Substitutions in a nanobody against a Halolamina pyrophosphohydrolase

The surface covered by this nanobody was a stretch of beta strands, bordered by helix and by loops rich in acidic residues, on the pyrimidine (deoxy)nucleoside triphosphate pyrophosphohydrolase of Halolamina. All structures and binding outcomes described here were predicted by computation, and none was measured.

Target sequence: MSRQFAVTQKAVLFGPERRLLLLENEAGVWELPGGQLHTGEQPVPGLQRAIRETTGLDASVDGPILNSAWEIDEGGAFAAVYRARSPTEQATLAGDHVRAVWLAPDEALERDLNSTQKRAIELAGDS

Starting nanobody: EVQLLESGGGEVQPGGSLRLSCAASGFSSSNTIDSWYRQAPGKQREWVSVILSDGSTLYAESVKGRFTISRDNAKNTLYLQMSSLRAEDTAVYYCAKLDLGSLERAEQYWGQGTLVTVKP

Predicted structure:
Amino acid sequence: MSRQFAVTQKAVLFGPERRLLLLENEAGVWELPGGQLHTGEQPVPGLQRAIRETTGLDASVDGPILNSAWEIDEGGAFAAVYRARSPTEQATLAGDHVRAVWLAPDEALERDLNSTQKRAIELAGDS
Amino acid sequence: EVQLLESGGGEVQPGGSLRLSCAASGFSSSNTIDSWYRQAPGKQREWVSVILSDGSTLYAESVKGRFTISRDNAKNTLYLQMSSLRAEDTAVYYCAKLDLGSLERAEQYWGQGTLVTVKP
Repeated sequence: MSRQFAVTQKAVLFGPERRLLLLENEAGVWELPGGQLHTGEQPVPGLQRAIRETTGLDASVDGPILNSAWEIDEGGAFAAVYRARSPTEQATLAGDHVRAVWLAPDEALERDLNSTQKRAIELAGDS
Repeated sequence: EVQLLESGGGEVQPGGSLRLSCAASGFSSSNTIDSWYRQAPGKQREWVSVILSDGSTLYAESVKGRFTISRDNAKNTLYLQMSSLRAEDTAVYYCAKLDLGSLERAEQYWGQGTLVTVKP
């Protein structure tokens, strides 16, 4: 039987002041905004929906910057990370996130993020 | 803090039915996936079923057609409806939530388990 993949999408989401958004979840872990792609969604609309649901922000998505895949007990996982822009830094958190911060890229890289998210921040900051 | 609490286990005759519940506290997320696992005595823990954020479900071949995973988002509760139970379904059943937010370093959260015993 072929394995199924959960597809998650993330954004290096810049506000108007060249700062990007990081979120802290209930376990104290920092992460980029995003969420799972739903069946039948196209990638960009799905990422925009996930960002709005978790932060209240309306993102313009510029394009993918990297992807990754790994094994999980349920099958596989796939992630795509995009560069994106928000017209404001005024986020309204919902769901399981407890804190939002806007950071310059070099400040964001000092947070305890996994290596894939750090690489995405580096790539997004070069442009 | 995230906590997962299973209930609904017990003894049942072959062919019987049970409904397991898993109450979650401290989260609801577009970036977690919810699963049931089981571990029979002397065996490795095995995946049973998963429900994704959009409600899509998958099942291990050994339980297809007999088990149904579902979720009540308003109550933050995951269910496993088990029917046509067999002796080989005897196991401790665990709910789990996998947080994909950290990508490859995903955090798996586990309940403490509930015992299901199918009598011979």

Residues are numbered sequentially along each chain, without an antibody numbering scheme. In the starting model, the binder's CDR1 spanned target Asp96, Thr8, Gln36 and Glu74, while CDR2 lay mainly along Gln36, His38 and Thr39. CDR3 reached target Lys10, Trp70 and the region from Asn114 to Gln117, and the binder's framework residues Tyr37 and Trp47 met the target loop carrying Asp73 and Glu74. Each trial was built on the running best, initially the starting design, and compared with it.

1. Glu104Ile underperformed the starting design in silico by a wide margin. The binder's Glu104, in CDR3, had hydrogen-bonded to target Ser68, Asn114 and Thr116 while resting against Trp70. An isoleucine side chain cannot make such bonds, and their loss was a likely cause. The variant could not be placed reliably on the target, however, so its own contacts were unknown.

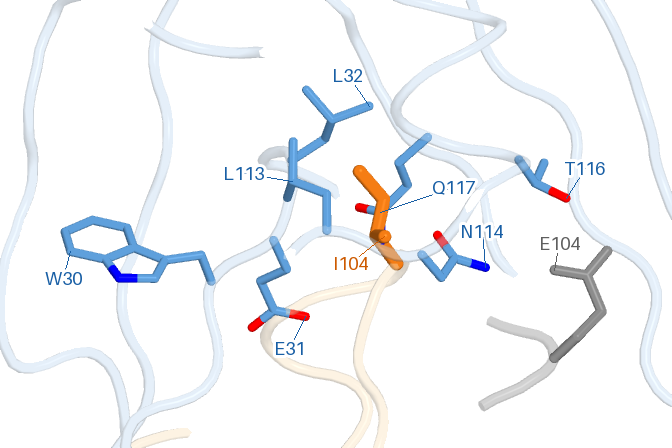
Glu104Ile overlaid on the earlier pose, with the old side chain gray, the new one orange and target residues, including Asn114, Thr116 and Gln117, blue. In every panel, a dashed line is a polar contact in that particular model; the discussion ignores those that don't recur across predictions.

2. With Ser28Lys, the modelled interface deteriorated. Ser28 in CDR1 had formed a hydrogen bond between its backbone and that of target Asp96. Lysine could in principle keep that bond and might seem suited to an acidic neighbourhood, but the prediction gave no dependable arrangement for the complex. The contacts left the result unexplained, and serine was retained.

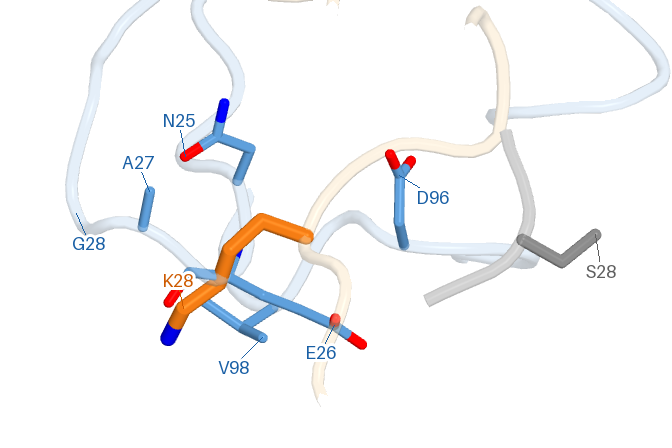
Ser28Lys superimposed on the earlier pose, near target Asn25, Glu26 and Asp96.

3. The pair Ser29Thr/Leu100Phe underperformed in silico and was dropped. Ser29 in CDR1 had leaned on target Asp96, and Leu100 in CDR3 on target Thr8 and Gln36. Both substitutions added bulk, and a rigid phenyl ring may have been hard to accommodate against the strands. With two changes and an uncertain binding position, neither could be singled out.

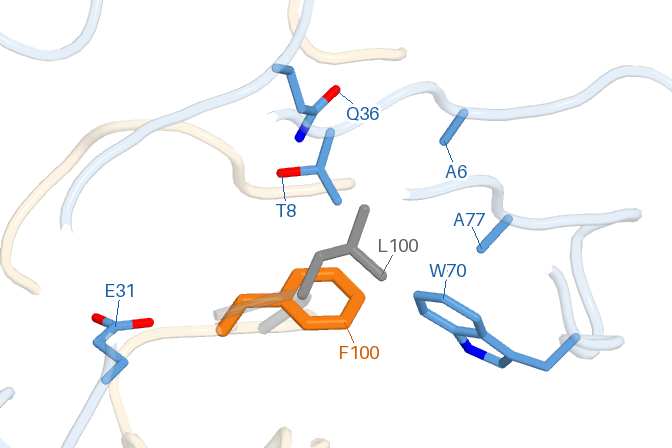
Leu100Phe laid onto the earlier pose, among target Thr8, Gln36 and Trp70.

4. Leu103Val made the modelled interface deteriorate sharply, leaving the starting design as the running best. Leu103 in CDR3 had nestled among target Lys10, Trp70, Ala79, Thr116 and Gln117. Valine is also hydrophobic, but it is shorter and branches closer to the backbone, so it probably could not fill the same space. No trustworthy placement emerged to confirm this.

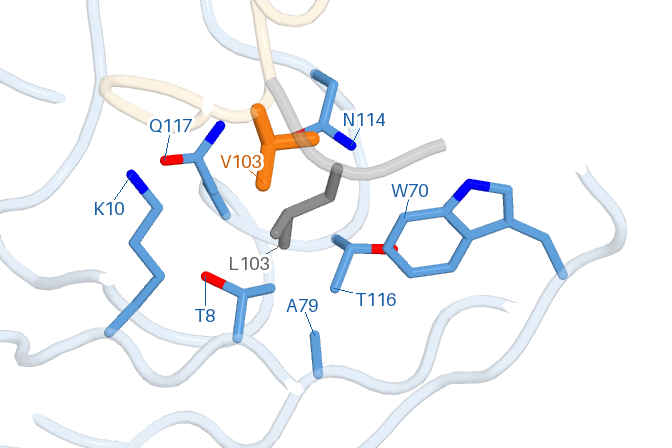
Leu103Val overlaid on the earlier pose, with target Lys10, Trp70, Ala79, Thr116 and Gln117.

5. Thr32Tyr far outperformed the starting design in silico and became the running best. This CDR1 position kept its backbone hydrogen bond to target Gln36, and the longer tyrosine added a bond to target Asn25. Binder Val2 and Gly26 also gained contacts with target Ala27 and Glu26, respectively, while binder Asn31 switched from target Thr8 to Lys10. A better hold on the region around Asn25 apparently outweighed the contacts that binder Ile33 and Tyr37 lost with target Glu74.

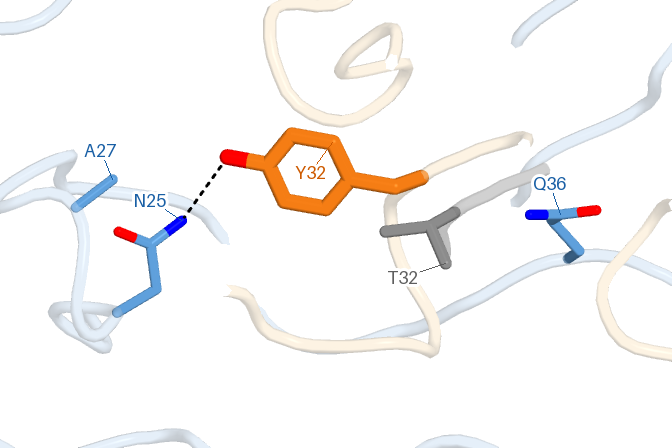
Thr32Tyr beside target Asn25, Ala27 and Gln36.

6. Ser28Thr/Ser53Asn underperformed the running best in silico and was not kept. In CDR1, Thr28 made a backbone hydrogen bond to target Asp96, where serine had been packing. In CDR2, Asn53 still lay against target Gln36 and bonded to His38, but gave up the hydrogen bonds that serine had made to Gln36. That exchange may have been unfavourable, although the two substitutions were not separated.

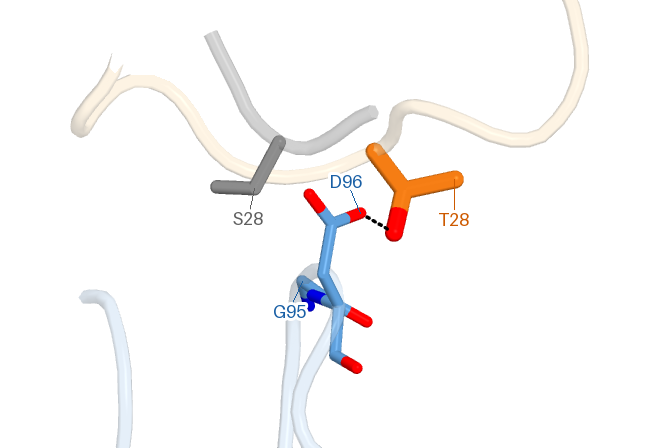
Ser28Thr near target Gly95 and Asp96, with the old binder laid onto the new pose.

7. Glu107Ile performed about level with the running best in silico. The CDR3 glutamate had no persistent partner on the target, and isoleucine only grazed target Val29. Elsewhere, binder Ile33 and Tyr37 recovered their contacts with target Glu74, while binder Val2 and Gly26 lost theirs with target Ala27 and Glu26. These shifts brought no net advantage, and Glu107 stayed.

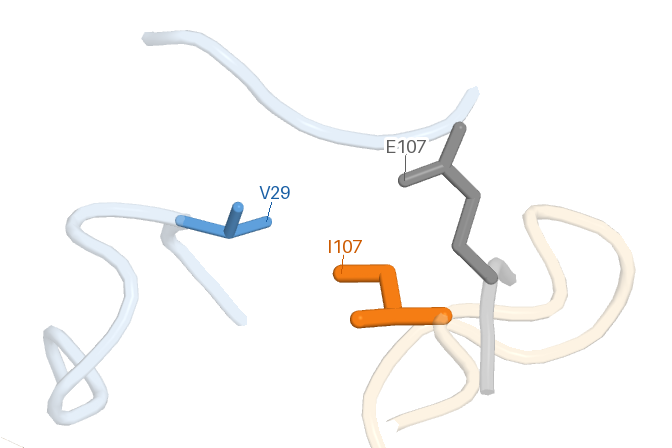
Glu107Ile and target Val29, with the old binder superimposed on the new pose.

8. With Gln108Arg, the modelled interface improved greatly. Glutamine at this CDR3 position had only brushed target Asp73, whereas arginine formed salt bridges with both Asp73 and Glu74. Its long, positively charged side chain suited the adjacent carboxylates, which probably explained most of the gain. Among other shifts, binder Leu103 settled against target Trp70 and left Ser68 and Val81. Arg108 joined Tyr32 in the running best.

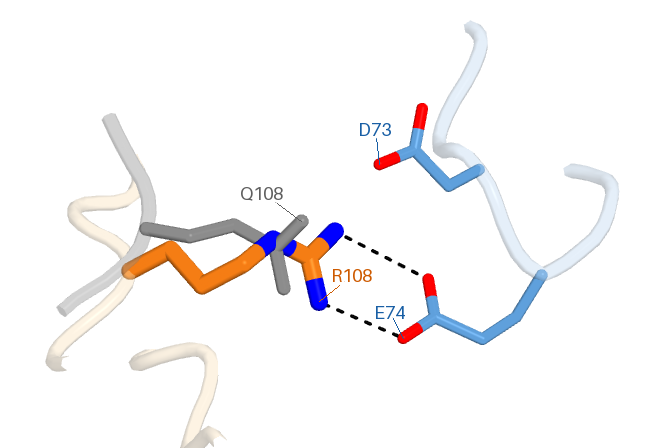
Gln108Arg alongside target Asp73 and Glu74.

9. Ser53Glu left the modelled interface about as good as before and was not carried forward. The CDR2 glutamate preserved the backbone hydrogen bond and packing with target Gln36, while trading serine's side-chain bond to Gln36 for one to target His38. The position evidently had room for a longer polar residue, with one bond perhaps compensating for the other.

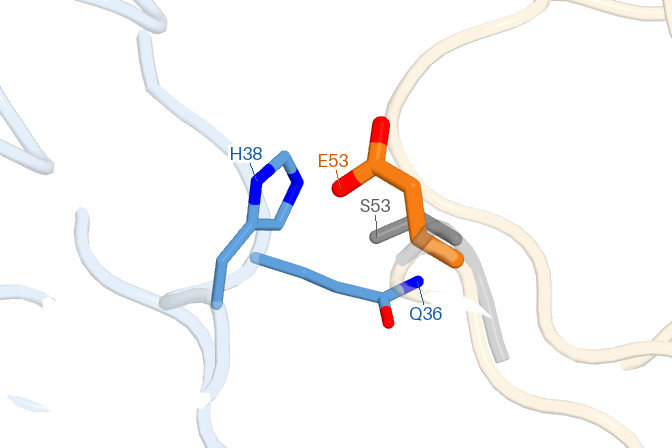
Ser53Glu next to target Gln36 and His38.

10. Glu107Ile, now tried beside Arg108, roughly matched the running best in silico. Isoleucine this time packed against target Val29, where glutamate had made no lasting contact, and binder Asn31 moved from target Glu31 to Thr8 and Gly35. A small hydrophobic contact here seemed to add little, and the substitution was set aside.

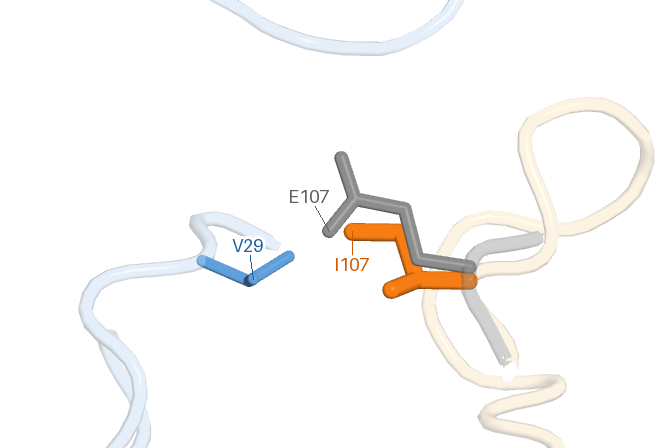
Glu107Ile shown with target Val29.

11. Under Gly101Ser/Arg108Gln, the modelled interface deteriorated severely. Returning to glutamine removed the salt bridges to target Asp73 and Glu74. Ser101, also in CDR3, kept glycine's backbone bond to target Gln117 and gained a hydrogen bond to Glu31, but lost the bond to Lys10. Given trial 8, losing arginine could have been enough to explain the decline, so the serine's own effect remained uncertain. Neither substitution was kept.

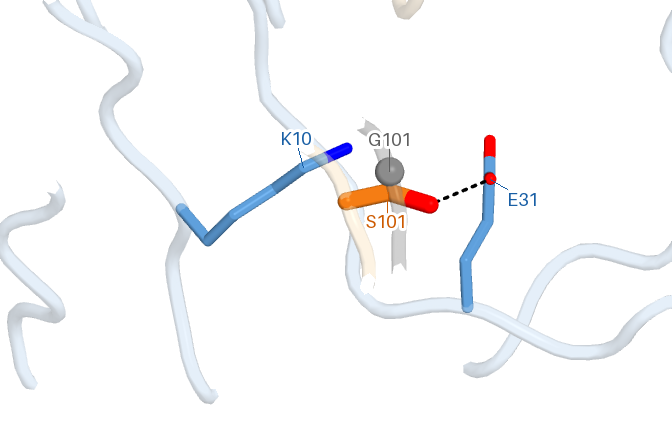
Gly101Ser with target Lys10 and Glu31.

12. Ser29His/Ile33His, both in CDR1, heavily underperformed in silico and was discarded. Position 29 had no stable target contact before or after. His33 replaced isoleucine's packing against target Glu74 with hydrogen bonds to Gln36 and Glu74, while binder Tyr32 and Ser35 lost their respective bonds to those same residues. Histidine may have displaced its neighbours' interactions, though an indirect effect of His29 could not be excluded.

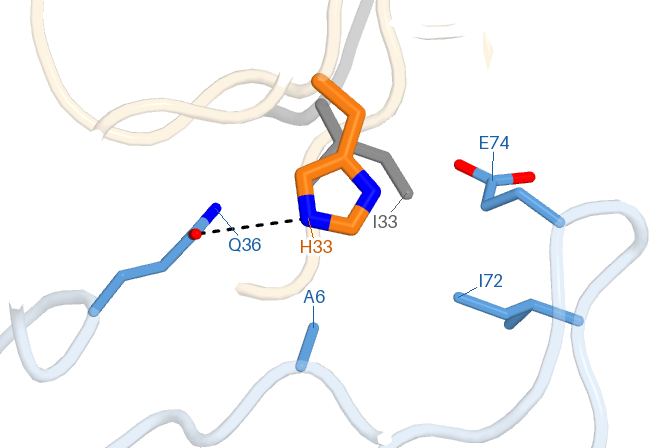
Ile33His among target Ala6, Gln36, Ile72 and Glu74.

13. The modelled interface deteriorated with Glu104Met. Methionine maintained the packing against target Trp70 but lost the hydrogen bonds to Ser68, Asn114 and Thr116. Its CDR3 neighbours suffered too, as Leu103 parted from target Trp70 and Arg105 from target Asn114. Together with the isoleucine result, this suggested that the site needed glutamate's hydrogen-bond acceptors as well as its packing, and Glu104 remained.

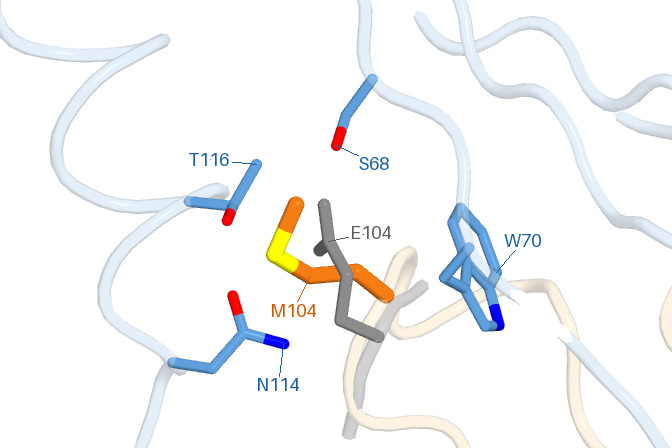
Glu104Met surrounded by target Ser68, Trp70, Asn114 and Thr116.

14. Leu100Tyr/Gly101Asp underperformed the running best in silico by a large margin and was rejected. Leu100 had touched only target Gln36, whereas tyrosine spread across Ala6, Thr8, Gln36 and Trp70. Asp101 formed a salt bridge with target Lys10 but came close to the negatively charged Glu31. Binder Leu103 also lost its packing with target Lys10 and Ala79. Crowding of CDR3 and charge repulsion were both plausible, and this trial alone could not distinguish them.

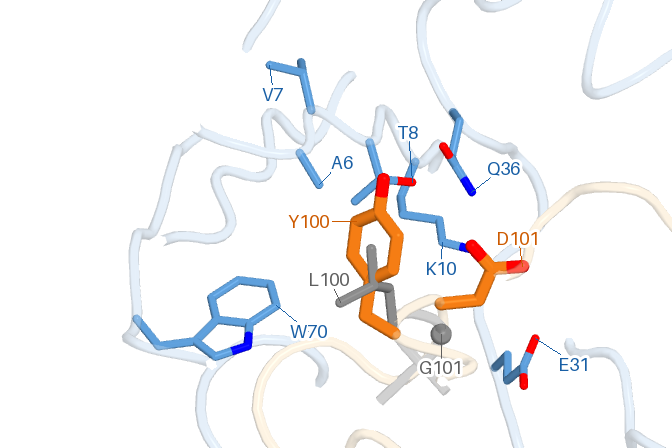
Leu100Tyr/Gly101Asp with target Ala6, Thr8, Lys10, Glu31, Gln36 and Trp70.

15. Gly101Asp alone caused the modelled interface to deteriorate steeply, so glycine stayed. Its backbone bonds to target Lys10 and Gln117 gave way to a salt bridge with Lys10, with the aspartate pressed against target Glu31. Binder Leu103 lost contact with target Lys10, and binder Glu104 lost its bond to target Asn114. Repulsion, together with the disturbance of adding a side chain here, probably cost more than the salt bridge returned.

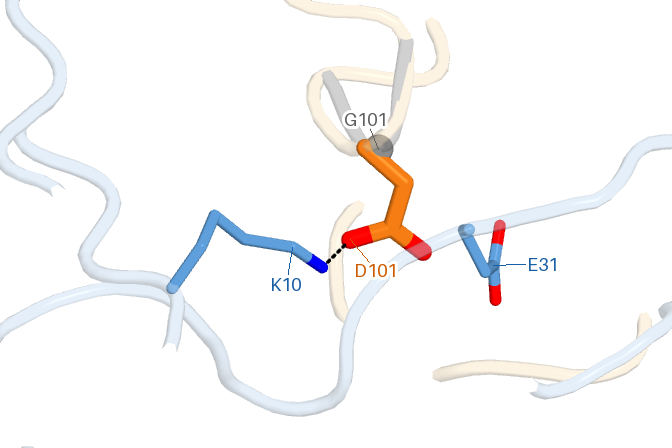
Gly101Asp beside target Lys10 and Glu31.

16. Leu100Tyr alone also greatly underperformed in silico, showing that either half of trial 14 was damaging by itself. Tyrosine again covered target Ala6, Thr8, Gln36 and Trp70 and hydrogen-bonded to Gln36. In CDR2, however, Asp54 lost its packing with target His38 and its bond to the backbone of Thr39. The larger ring may have gained its contacts by shifting the binder out of its seat. Leucine was retained.

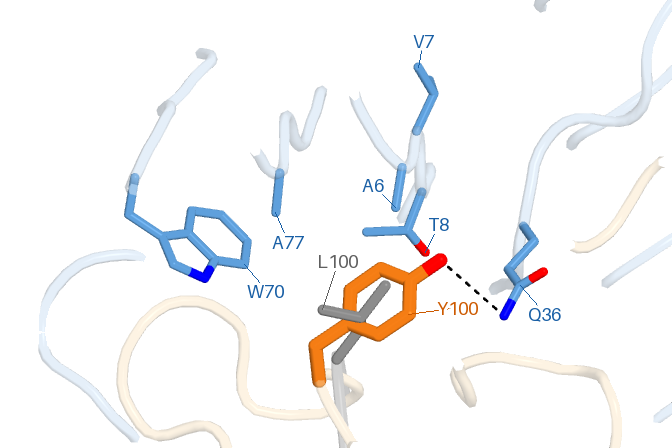
Leu100Tyr amid target Ala6, Thr8, Gln36 and Trp70.

17. Phe27Asn/Ile33Leu outperformed the running best in silico, and both CDR1 substitutions were carried forward. Phe27 had scarcely reached target Glu26, while asparagine hydrogen-bonded to Glu26 and the backbone of Gly95 and lay against Gly95 and Asp96. Position 33 shifted its packing from target Glu74 to the nonpolar Ala6. Binder Ser29 gained contact with target Asp96, and binder Leu100 lost it with target Gln36. Each new side chain seemed better matched to its surroundings, but their contributions could not be separated.

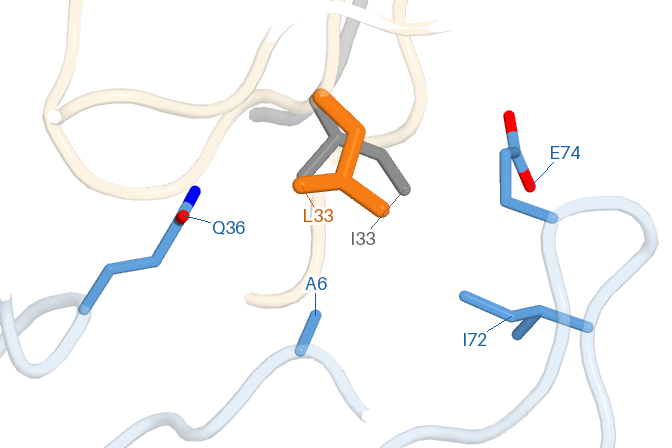
Ile33Leu near target Ala6, Gln36, Ile72 and Glu74.

18. Glu107Ile on this background made no appreciable difference in silico and was not adopted. Glutamate again lacked a steady target contact, and isoleucine made only glancing contact with target Val29. Agreement with trials 7 and 10 suggested that this CDR3 position contributed little with either side chain.

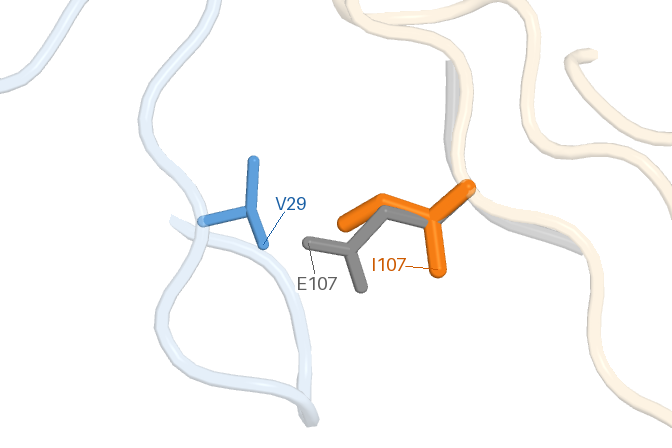
Glu107Ile in the vicinity of target Val29.

The best design overall came from trial 17 and carried Phe27Asn/Thr32Tyr/Ile33Leu/Gln108Arg. It far outperformed the starting design in silico, and its interface was predicted with confidence.

Final nanobody: EVQLLESGGGEVQPGGSLRLSCAASGNSSSNYLDSWYRQAPGKQREWVSVILSDGSTLYAESVKGRFTISRDNAKNTLYLQMSSLRAEDTAVYYCAKLDLGSLERAERYWGQGTLVTVKP

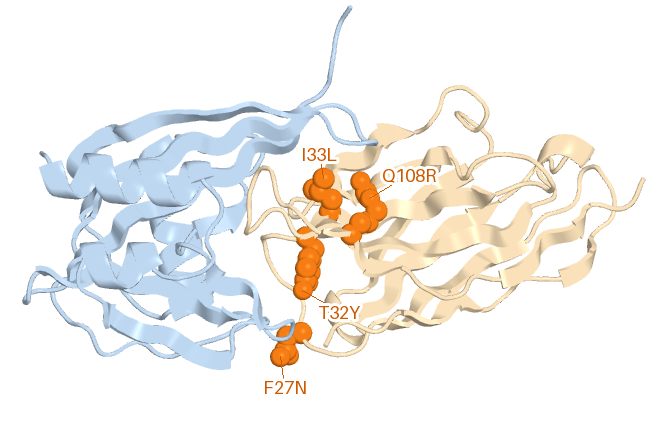
The whole final complex, with the target pale blue, the binder pale orange and the side chains that differ from the start as orange spheres.

For this target, the predictions favoured a CDR3 with a full-length leucine at 103 against target Trp70 and Ala79, a glutamate at 104 bonding to target Ser68, Asn114 and Thr116, and an arginine at 108 pairing with target Asp73 and Glu74. In CDR1 they favoured tyrosine at 32, whose long polar side chain bonded first to target Asn25 and, in the final model, to Asp96. They also preferred a small polar residue at 27 together with leucine at 33, tested only as a pair. In CDR2, Ser53 and Asp54 supplied hydrogen bonds to target Gln36, His38 and Thr39. Glutamate at binder position 53 and isoleucine at 107 were tolerated without benefit.

The predictions disfavoured shortening binder Leu103, replacing Glu104 with a hydrophobic residue, and placing lysine at 28, tyrosine at 100 or an acid at 101, next to target Glu31. Several variants made new local contacts yet fared much worse while established ones disappeared, so the side chains expected to help binding were those that reached a suitable partner while leaving the main anchors in place.